# Fitting an antibody to a nucleotidyltransferase domain

The site on this nucleotidyltransferase domain from Coriobacteriia posed a mixed chemical problem. Aliphatic and aromatic side chains lay beside acidic groups and an exposed strand backbone, so a binder had to cover greasy surface while leaving polar atoms with partners. All structures and binding outcomes here came from a prediction model, and none was measured in an assay.

Target sequence: MNHLRLIDILDSNLELFSQFDHVYLFGSALSASGLSAGSDIDLLLLYSKYSDQLVSGCEQISQKLGNETGRVVDLTVLGIDEERHVGFLDRISPHYRKIK

Starting antibody Fv: VH: DVKLVESGGGLVKPGGSLKLSCAASGFEFALARMSWVRQTPEKRLEWVAIINIVTSNIYYSDSVKGRFTISRDNAKNTLYLQMSSLKSEDTAMYYCTRLLNATRKGVYLDYWGQGTSVTVSS VL: DIQMTQSPASLSASVGETVTITCRASGNIEKSLAWYQQKQGKSPQLLVYNTDKLADGVPSRFSGSGSGTQYSLKINSLQPEDFGSYYCQHSASYKLTFGGGTKLEIK

Modelled complex:
């Protein structure tokens, strides 16, 4: 899949992320060679407060983007404070792109 | 405090079935990725299965694929492992584990339960 | 598939000594490696992830290093509570591979 096409799909589906405060694309989708066949789409989703709607939001994101891309969507979900503690973005820097 | 408590192990004959449970507390279970890992009598560690937040994202080791089913019940904060067509080589201590969310390339297991023992023997 | 070869299989050392345990991968694992400690009669516990990051609560006398195919866990100034078994683990694409383990005995 073309890197630019993936970004277009994500930007066209921003409503899917309404339950989350921040969304980041990372992993092989951002490699110099782009997405290879069979590669997953890796998303980091940050939230401020837990709710059951986060889980249903994850199911909707996975289903919709999976259908549009033909790929497995691998979701990592962290609370904002949890992400600061573990330093996820620092470890993958600069190889991520903020979608939301 | 994170707690993972496995149960349901026991003695079973080859070809039999057994369902393991793992009660979780101290974290938002529904947003955690979870795994089963087993330790053989020879003390080797072997990965069994991973379940992601979305229940369609499930991964199995080749040694158990088609025989074992990992599942979760978020309302009960419980992880399951349904084992079928059991073989003597499935004899092990089975650990419930939580995936650390701190990685772009690797899966690391930051909390482990105390384990439940499964013995497959005639 | 990547195979992990861990050495030595067993090791004896005195309290206060420094020891190093090694793990070799059959191919480049790009620092995707963890170390676990298993004390006798207990479950494994995460010590180090991503080659050199200490898990929460792990004493600074533990350190990990390595790149490519060769990785090490170093334990400075051994304490009595450090004896037990140590395992390296690699993962890629949700497949996990453990090393065979190193049994550390305190003299």
């Amino acid at each position: 899949m073309n890197h630019l096409r993936l970004i277009d799909i994500l930007d066209s589906n921003l409503e899917l992320f309404s339950q989350f405060d921040h969304v980041y694309l990372f992993g092989s989708a951002l490699s110099a060679s782009g997405l290879s066949a069979g590669s997953d789409i890796d998303l980091l989703l940050l939230y401020s407060k837990y709710s059951d709607q986060l889980v249903s939001g994850c199911e909707q994101i996975s289903q919709k983007l999976g259908n549009e891309t033909g790929r497995v969507v691998d979701l990592t979900v962290l609370g904002i404070d949890e992400e600061r503690h573990v330093g996820f973005l620092d470890r993958i820097s600069p190889h991520y792109r903020k979608i939301k | 405090d994170v707690k993972l408590v496995e149960s349901g192990g026991g003695l079973v004959k080859p070809g039999g079935s057994l369902k393991l449970s793992c009660a979780a507390s101290g974290f938002e279970f529904a947003l955690a990725r979870m795994s089963w890992v087993r330790q053989t009598p020879e003390k080797r560690l072997e990965w069994v299965a991973i379940i992601n937040i979305v229940t369609s994202n499930i991964y199995y080791s080749d040694s158990v694929k088609g025989r074992f089913t990992i599942s979760r019940d978020n309302a009960k904060n419980t992880l399951y492992l349904q084992m079928s067509s059991l073989k003597s080589e499935d004899t092990a201590m089975y650990y419930c584990t939580r995936l650390l969310n701190a990685t772009r390339k690797g899966v690391y297991l930051d909390y482990w339960g105390q384990g439940t023992s499964v013995t497959v023997s005639s | 598939d990547i195979q992990m070869t861990q050495s030595p299989a067993s090791l004896s050392a005195s309290v206060g000594e420094t020891v190093t345990i090694t793990c070799r991968a059959s191919g480049n694992i790009e620092k995707s490696l963890a170390w676990y400690q298993q004390k006798q009669g207990k479950s494994p516990q995460l010590l180090v992830y991503n080659t050199d990051k200490l898990a929460d609560g792990v004493p600074s006398r533990f350190s990990g290093s390595g790149s490519g195919t060769q990785y090490s866990l170093k334990i400075n100034s051994l304490q009595p509570e450090d004896f037990g078994s140590y395992y390296c683990q690699h993962s890629a694409s949700y497949k996990l591979t453990f090393g065979g383990g190193t049994k550390l005995e305190i003299k």

Residues are numbered sequentially along each chain, not by an antibody convention.

## Round 1: Heavy-chain 31 and light-chain 94

With tyrosine in place of heavy-chain Leu31 and asparagine in place of light-chain Tyr94, predicted affinity fell sharply, and the starting design remained the running best. The leucine, in CDR-H1, had nestled among the target's Tyr47, Tyr50, Leu54 and Val77, while the CDR-L3 tyrosine had hydrogen-bonded to its Asp74. The variant could not be placed reliably, so either change might have been responsible.

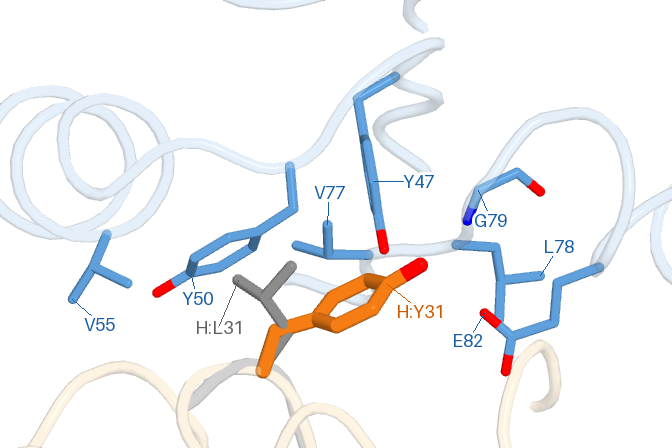
Tyrosine in place of heavy-chain Leu31, laid onto the earlier pose near Tyr47, Tyr50 and Val77, with the old side chain gray, the new one orange and target residues blue. The close-ups each come from a single predicted structure, whose polar contacts are dashed; only those that persist from model to model count as bonds in the text.

## Round 2: Heavy-chain 57 and 101

Glutamine in place of heavy-chain Asn57 and proline in place of heavy-chain Asn101 greatly improved the modelled interface, and both were carried forward. The longer CDR-H2 amide kept the hydrogen bond to the target's Val73 backbone, added one to Ser62 and reached Val72. In CDR-H3, proline offered a nonpolar ring to the target's Leu78, where asparagine had rested.

Heavy-chain Arg33 also gained a salt bridge to the target's Asp74 and hydrogen bonds to Thr76 and the Leu75 backbone, although heavy-chain Ala102 lost its hold on Val86 and Arg91. The credit could not be divided between the changes.

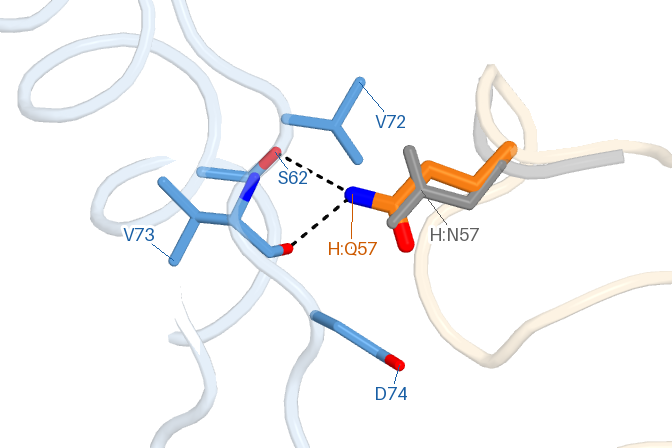
Glutamine in place of heavy-chain Asn57, with the target's Ser62, Val72 and Val73.

## Round 3: Heavy-chain 101 and light-chain 94

Isoleucine in place of heavy-chain Pro101, with valine in place of light-chain Tyr94, was far less likely to bind, by the model. Isoleucine reached the target's Phe88 as well as Leu78, but valine had neither the length nor the hydroxyl to engage Asp74. Heavy-chain Arg33 also lost its hydrogen bonds to the target's Leu75 and Thr76. The polar losses may have outweighed the extra packing.

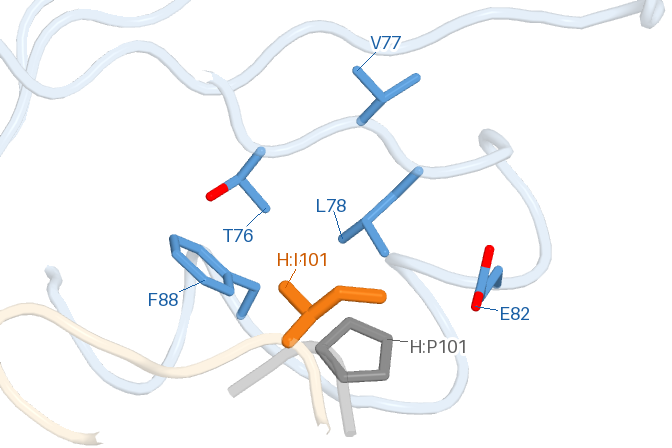
Isoleucine in place of heavy-chain Pro101, with the target's Leu78 and Phe88.

## Round 4: Heavy-chain 33

Lysine in place of heavy-chain Arg33 increased predicted affinity and joined the running best. This CDR-H1 residue kept the salt bridge to the target's Asp74 and the bond to its Leu75 backbone, but gave up Thr76. The contacts alone did not explain the gain; perhaps the smaller charged group fitted more easily.

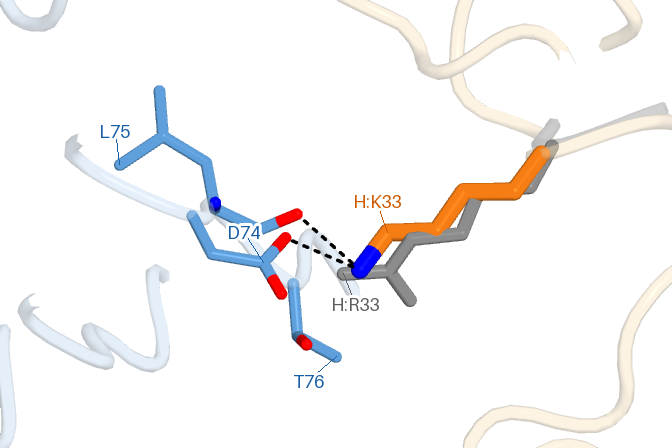
Lysine in place of heavy-chain Arg33, with the target's Asp74, Leu75 and Thr76.

## Round 5: Heavy-chain 104

Histidine in place of heavy-chain Arg104 left predicted affinity about level and was not kept. The CDR-H3 arginine had leaned against the target's Phe26, whereas histidine only grazed Arg91, and light-chain Tyr49 lost its packing against that same residue. Those contacts appeared dispensable.

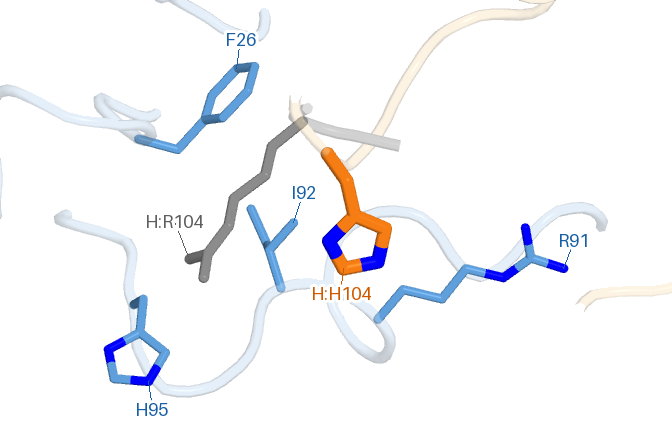
Histidine in place of heavy-chain Arg104, with the target's Phe26 and Arg91.

## Round 6: Heavy-chain 52 and 102

The modelled interface held steady with lysine in place of heavy-chain Asn52 and valine in place of heavy-chain Ala102, so neither was adopted. In CDR-H2, a hydrogen bond to the target's Asp74 became a salt bridge, possibly adding little because heavy-chain Lys33 already paired with that charge. Valine, like alanine, only brushed the target's Phe88, though heavy-chain Thr103 now settled against it.

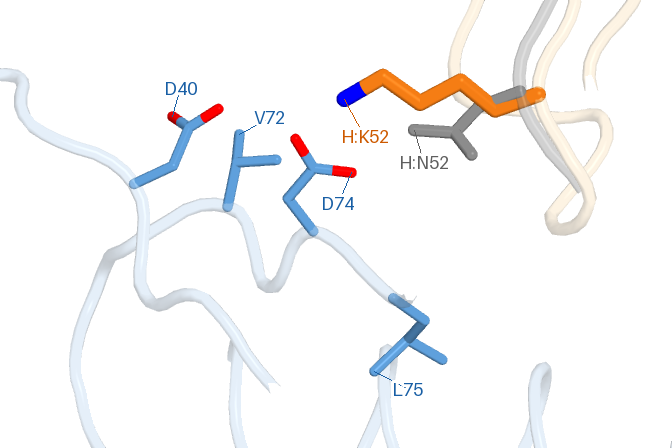
Lysine in place of heavy-chain Asn52, with the target's Asp40 and Asp74.

## Round 7: Heavy-chain 30 and 104

Glycine in place of heavy-chain Ala30 and proline in place of heavy-chain Arg104 made no appreciable difference to predicted affinity, and the running best stood. Position 30 stayed at the fringe of the interface. Proline traded the target's Phe26 for Phe88 and Ile92, heavy-chain Leu31 reached Val55, and heavy-chain Ala102 recovered Val86 and Arg91. Why these additions brought no gain was unclear.

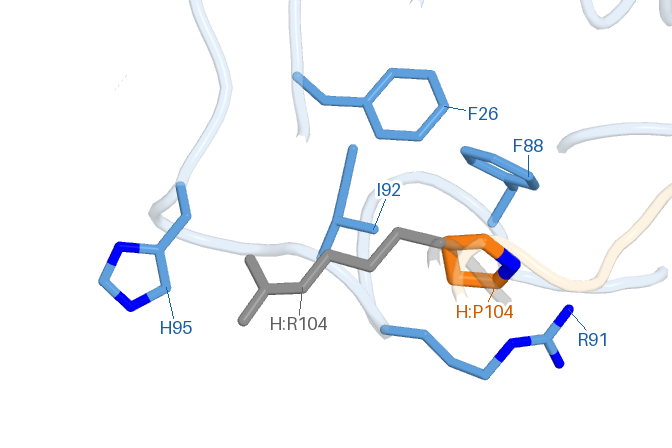
Proline in place of heavy-chain Arg104, with the target's Phe26, Phe88 and Ile92.

## Round 8: Heavy-chain 28 and 53

The modelled interface deteriorated severely with leucine in place of heavy-chain Glu28 and tryptophan in place of heavy-chain Ile53. Both kept their target partners: Tyr50 for the former, and Cys58, Leu75 and Val77 for the latter. However, heavy-chain Asn52, Val54 and Gln57 lost contact with the target's Asp74, Ser62 and Val72, respectively. The bulky indole may have displaced CDR-H2, though its effect was not isolated.

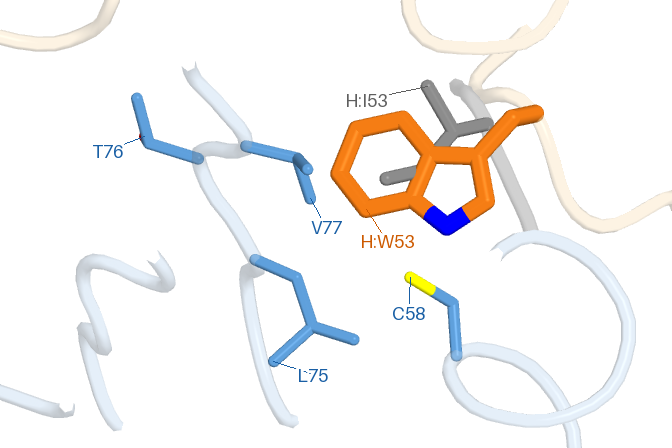
Tryptophan in place of heavy-chain Ile53, with the target's Cys58, Leu75 and Val77.

## Round 9: Heavy-chain 101 and light-chain 56

Predicted affinity was lower with leucine in place of heavy-chain Pro101 and serine in place of light-chain Asp56. Leucine left the target's Leu78 for Phe26, Thr76 and Phe88, while serine, in CDR-L2, gave up a faint contact with His85. Heavy-chain Ala30 and Leu31 gained the target's Val55, but heavy-chain Val54 lost Glu59. Together with round 3, this suggested that proline helped shape the loop, although both tests included another change.

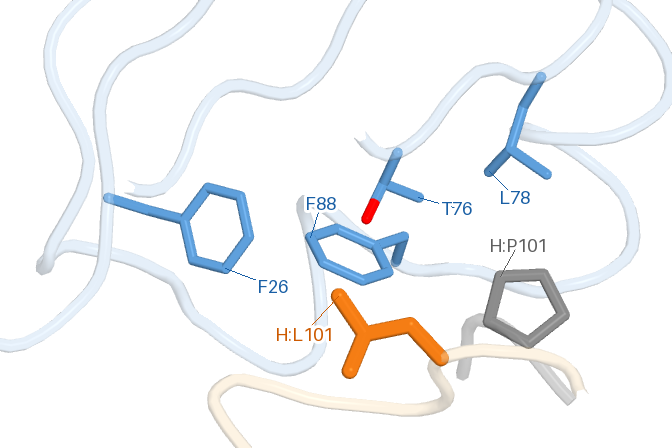
Leucine in place of heavy-chain Pro101, with the target's Phe26, Thr76, Leu78 and Phe88.

## Round 10: Heavy-chain 103 and 104

Glycine in place of heavy-chain Thr103 and glutamine in place of heavy-chain Arg104 improved the modelled interface, giving a new running best. Threonine had skimmed the target's Phe88, and glycine lay lightly against Phe26, Phe88 and Ile92. Glutamine exchanged arginine's Phe26 contact for a hydrogen bond to the target's Arg91 backbone, while light-chain Tyr49 lost its packing there. Glycine's flexibility plausibly let the neighboring amide reach that bond.

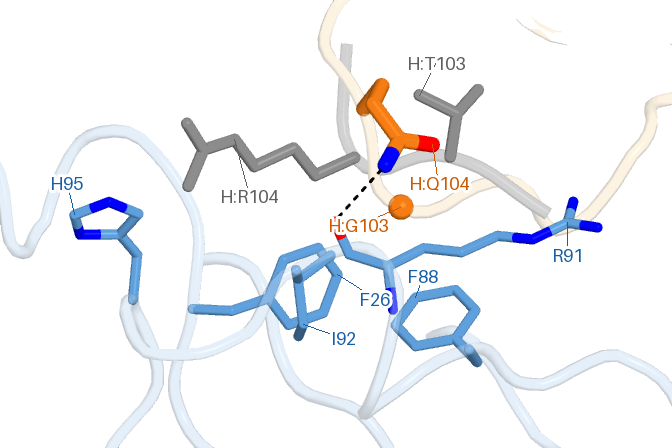
Glycine in place of heavy-chain Thr103 and glutamine in place of Arg104, with the target's Phe26, Phe88, Arg91 and Ile92.

## Round 11: Heavy-chain 31 and 53

With methionine in place of heavy-chain Leu31 and arginine in place of heavy-chain Ile53, the antibody was much less likely to bind, by the model, and had no dependable pose. The original branched side chains had covered adjoining hydrophobic surface, meeting at the target's Val77. Burying arginine's charge there would probably be costly, but methionine could also have contributed.

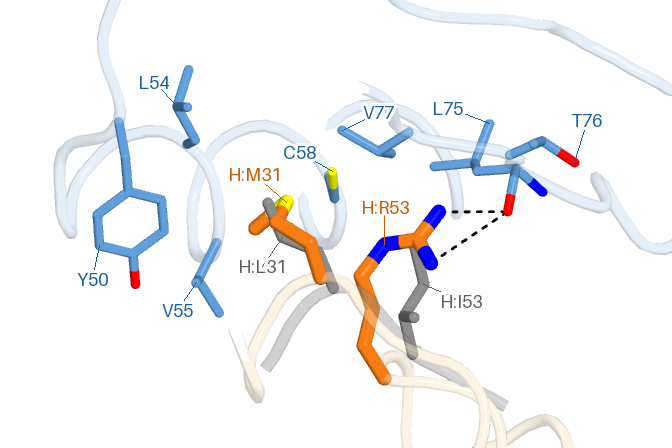
Methionine in place of heavy-chain Leu31 and arginine in place of Ile53, with the target's Tyr50, Leu54, Cys58 and Val77.

## Round 12: Heavy-chain 103

Leucine in place of heavy-chain Gly103 decreased predicted affinity. It made firmer contact with the target's Phe88, but heavy-chain Gln104 lost its bond to the Arg91 backbone. This single change supported the inference that glycine gave the loop the room or flexibility to form that bond.

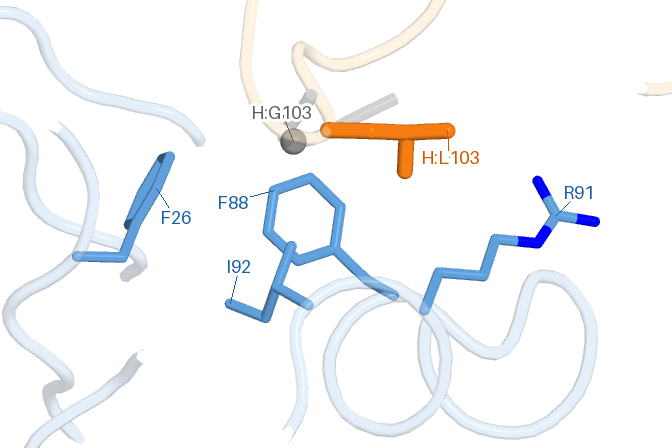
Leucine in place of heavy-chain Gly103, with the target's Phe88 and Arg91.

## Round 13: Heavy-chain 30 and 52

Serine in place of heavy-chain Ala30, with leucine in place of heavy-chain Asn52, left predicted affinity essentially unchanged and was set aside. Serine's hydroxyl turned a marginal contact with the target's Tyr50 into a hydrogen bond. Leucine could not hydrogen-bond to the target's Asp74, and heavy-chain Gln57 slipped from Val72. The gain and losses may have cancelled.

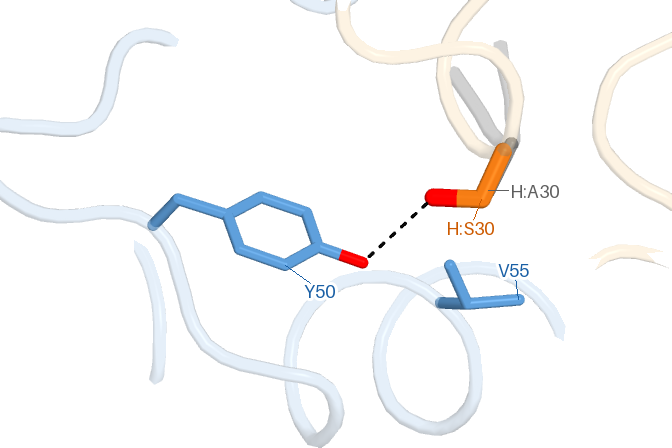
Serine in place of heavy-chain Ala30, with the target's Tyr50 and Val55.

## Round 14: Heavy-chain 52 and 54

Predicted affinity dropped steeply with aspartate in place of heavy-chain Asn52 and phenylalanine in place of heavy-chain Val54. Aspartate put a negative charge beside the target's Asp74, where there had been a hydrogen bond. Phenylalanine kept valine's contacts with the target's Cys58, Glu59 and Ser62 and added Leu75.

Heavy-chain Gln57 lost its bond to the target's Val73 backbone and light-chain Tyr94 its packing against Asp74, although light-chain Asp56 gained a bond to His85. Repulsion was a likely cause, since lysine and leucine had been tolerated at position 52, but the ring's bulk could not be excluded.

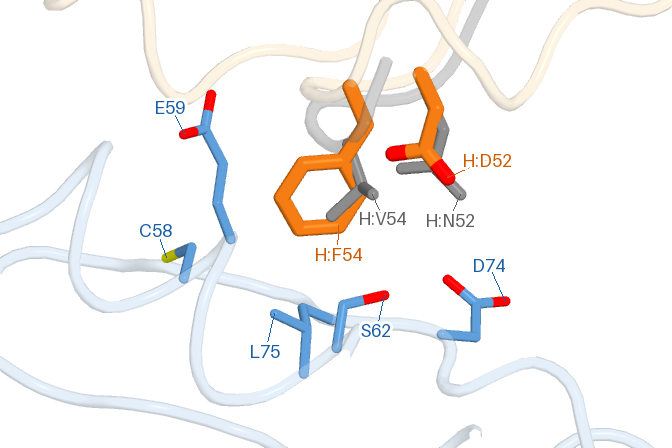
Aspartate in place of heavy-chain Asn52 and phenylalanine in place of Val54, with the target's Cys58, Glu59, Ser62 and Asp74.

## Round 15: Heavy-chain 57

Restoring asparagine in place of heavy-chain Gln57 made the modelled interface deteriorate. The shorter amide still bonded to the target's Val73 backbone but no longer covered Val72, and a new bond from light-chain Asp56 to His85 did not compensate. Glutamine therefore helped in its own right, probably through its extra reach.

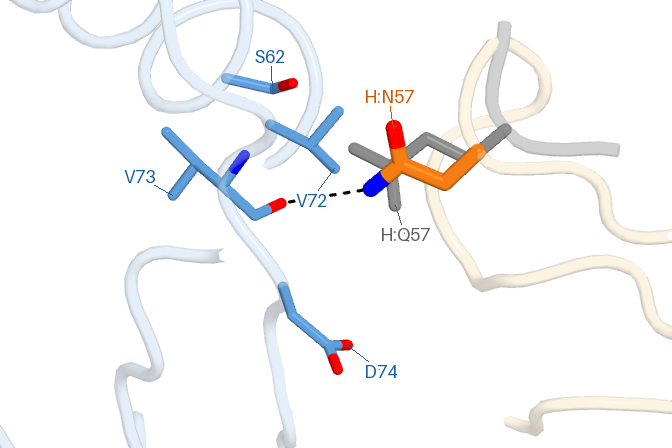
Asparagine in place of heavy-chain Gln57, with the target's Val72 and Val73.

## Round 16: Heavy-chain 31 and 53

Asparagine in place of heavy-chain Leu31 and tryptophan in place of heavy-chain Ile53 gave much lower predicted affinity. The model found no trustworthy arrangement for the complex. A polar amide probably suited leucine's hydrophobic surroundings poorly, and tryptophan may have crowded the target's Cys58 and Val77, but their effects were inseparable.

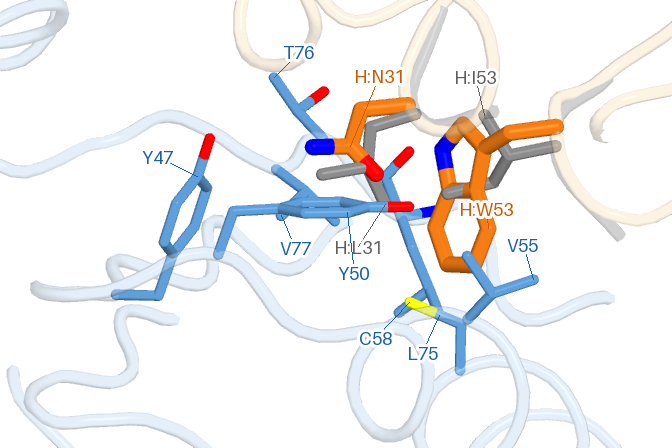
Asparagine in place of heavy-chain Leu31 and tryptophan in place of Ile53, laid onto the earlier pose near the target's Tyr47, Tyr50, Cys58 and Val77.

## Round 17: Light-chain 49

With leucine in place of light-chain Tyr49, the antibody was about as likely to bind, by the model, and the running best was retained. Either side chain at this framework position made only glancing contact with the target's Arg91, so little seemed to depend on it.

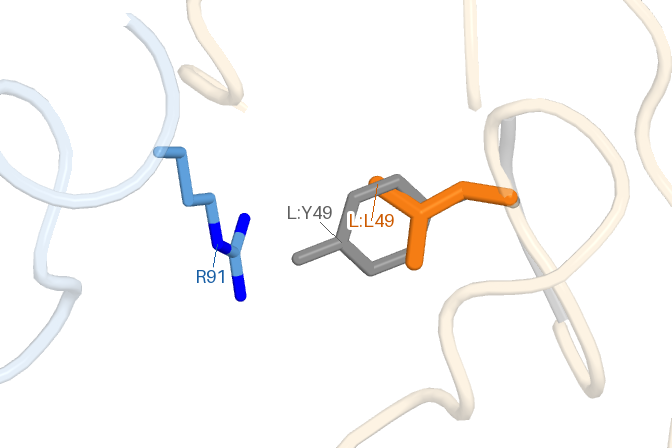
Leucine in place of light-chain Tyr49, with the target's Arg91.

## The resulting design

The best design overall came from round 10 and carried heavy-chain Lys33, Gln57, Pro101, Gly103 and Gln104. Its interface was modelled with confidence, and its predicted affinity was far higher than at the start.

Final sequence: VH: DVKLVESGGGLVKPGGSLKLSCAASGFEFALAKMSWVRQTPEKRLEWVAIINIVTSQIYYSDSVKGRFTISRDNAKNTLYLQMSSLKSEDTAMYYCTRLLPAGQKGVYLDYWGQGTSVTVSS VL: DIQMTQSPASLSASVGETVTITCRASGNIEKSLAWYQQKQGKSPQLLVYNTDKLADGVPSRFSGSGSGTQYSLKINSLQPEDFGSYYCQHSASYKLTFGGGTKLEIK

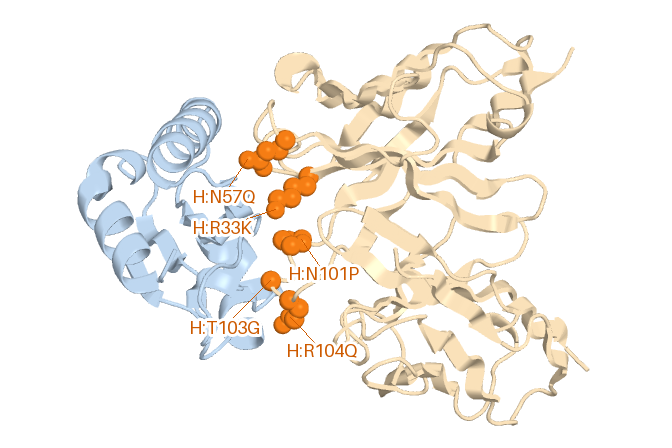
The whole final complex, with the target pale blue, the binder pale orange and side chains that differ from the start as orange spheres.

## What the predictions favored

On the target's hydrophobic surface around Tyr50, Leu54, Cys58 and Val77, the predictions favored the branched aliphatic side chains of heavy-chain Leu31, Ile53 and Val54. Every variant that made these bulkier, more polar or more flexible fared much worse, though always alongside a second change.

The target's Asp74 was best served by a positive charge and hydrogen-bond donors: heavy-chain Lys33 and Asn52, and light-chain Tyr94. Position 52 tolerated some variety, but an acid there looked worth avoiding, as did shortening the tyrosine. Along the same strand, heavy-chain Gln57 had the length to cover the target's Val72 while bonding to the Val73 backbone.

In CDR-H3, the predictions favored heavy-chain Pro101 against the target's Leu78 and Phe88, and Gly103 beside a Gln104 that bonded to the Arg91 backbone. Larger hydrophobic side chains in this loop added contacts without raising predicted affinity, and were best avoided wherever the extra packing came at the cost of a hydrogen bond.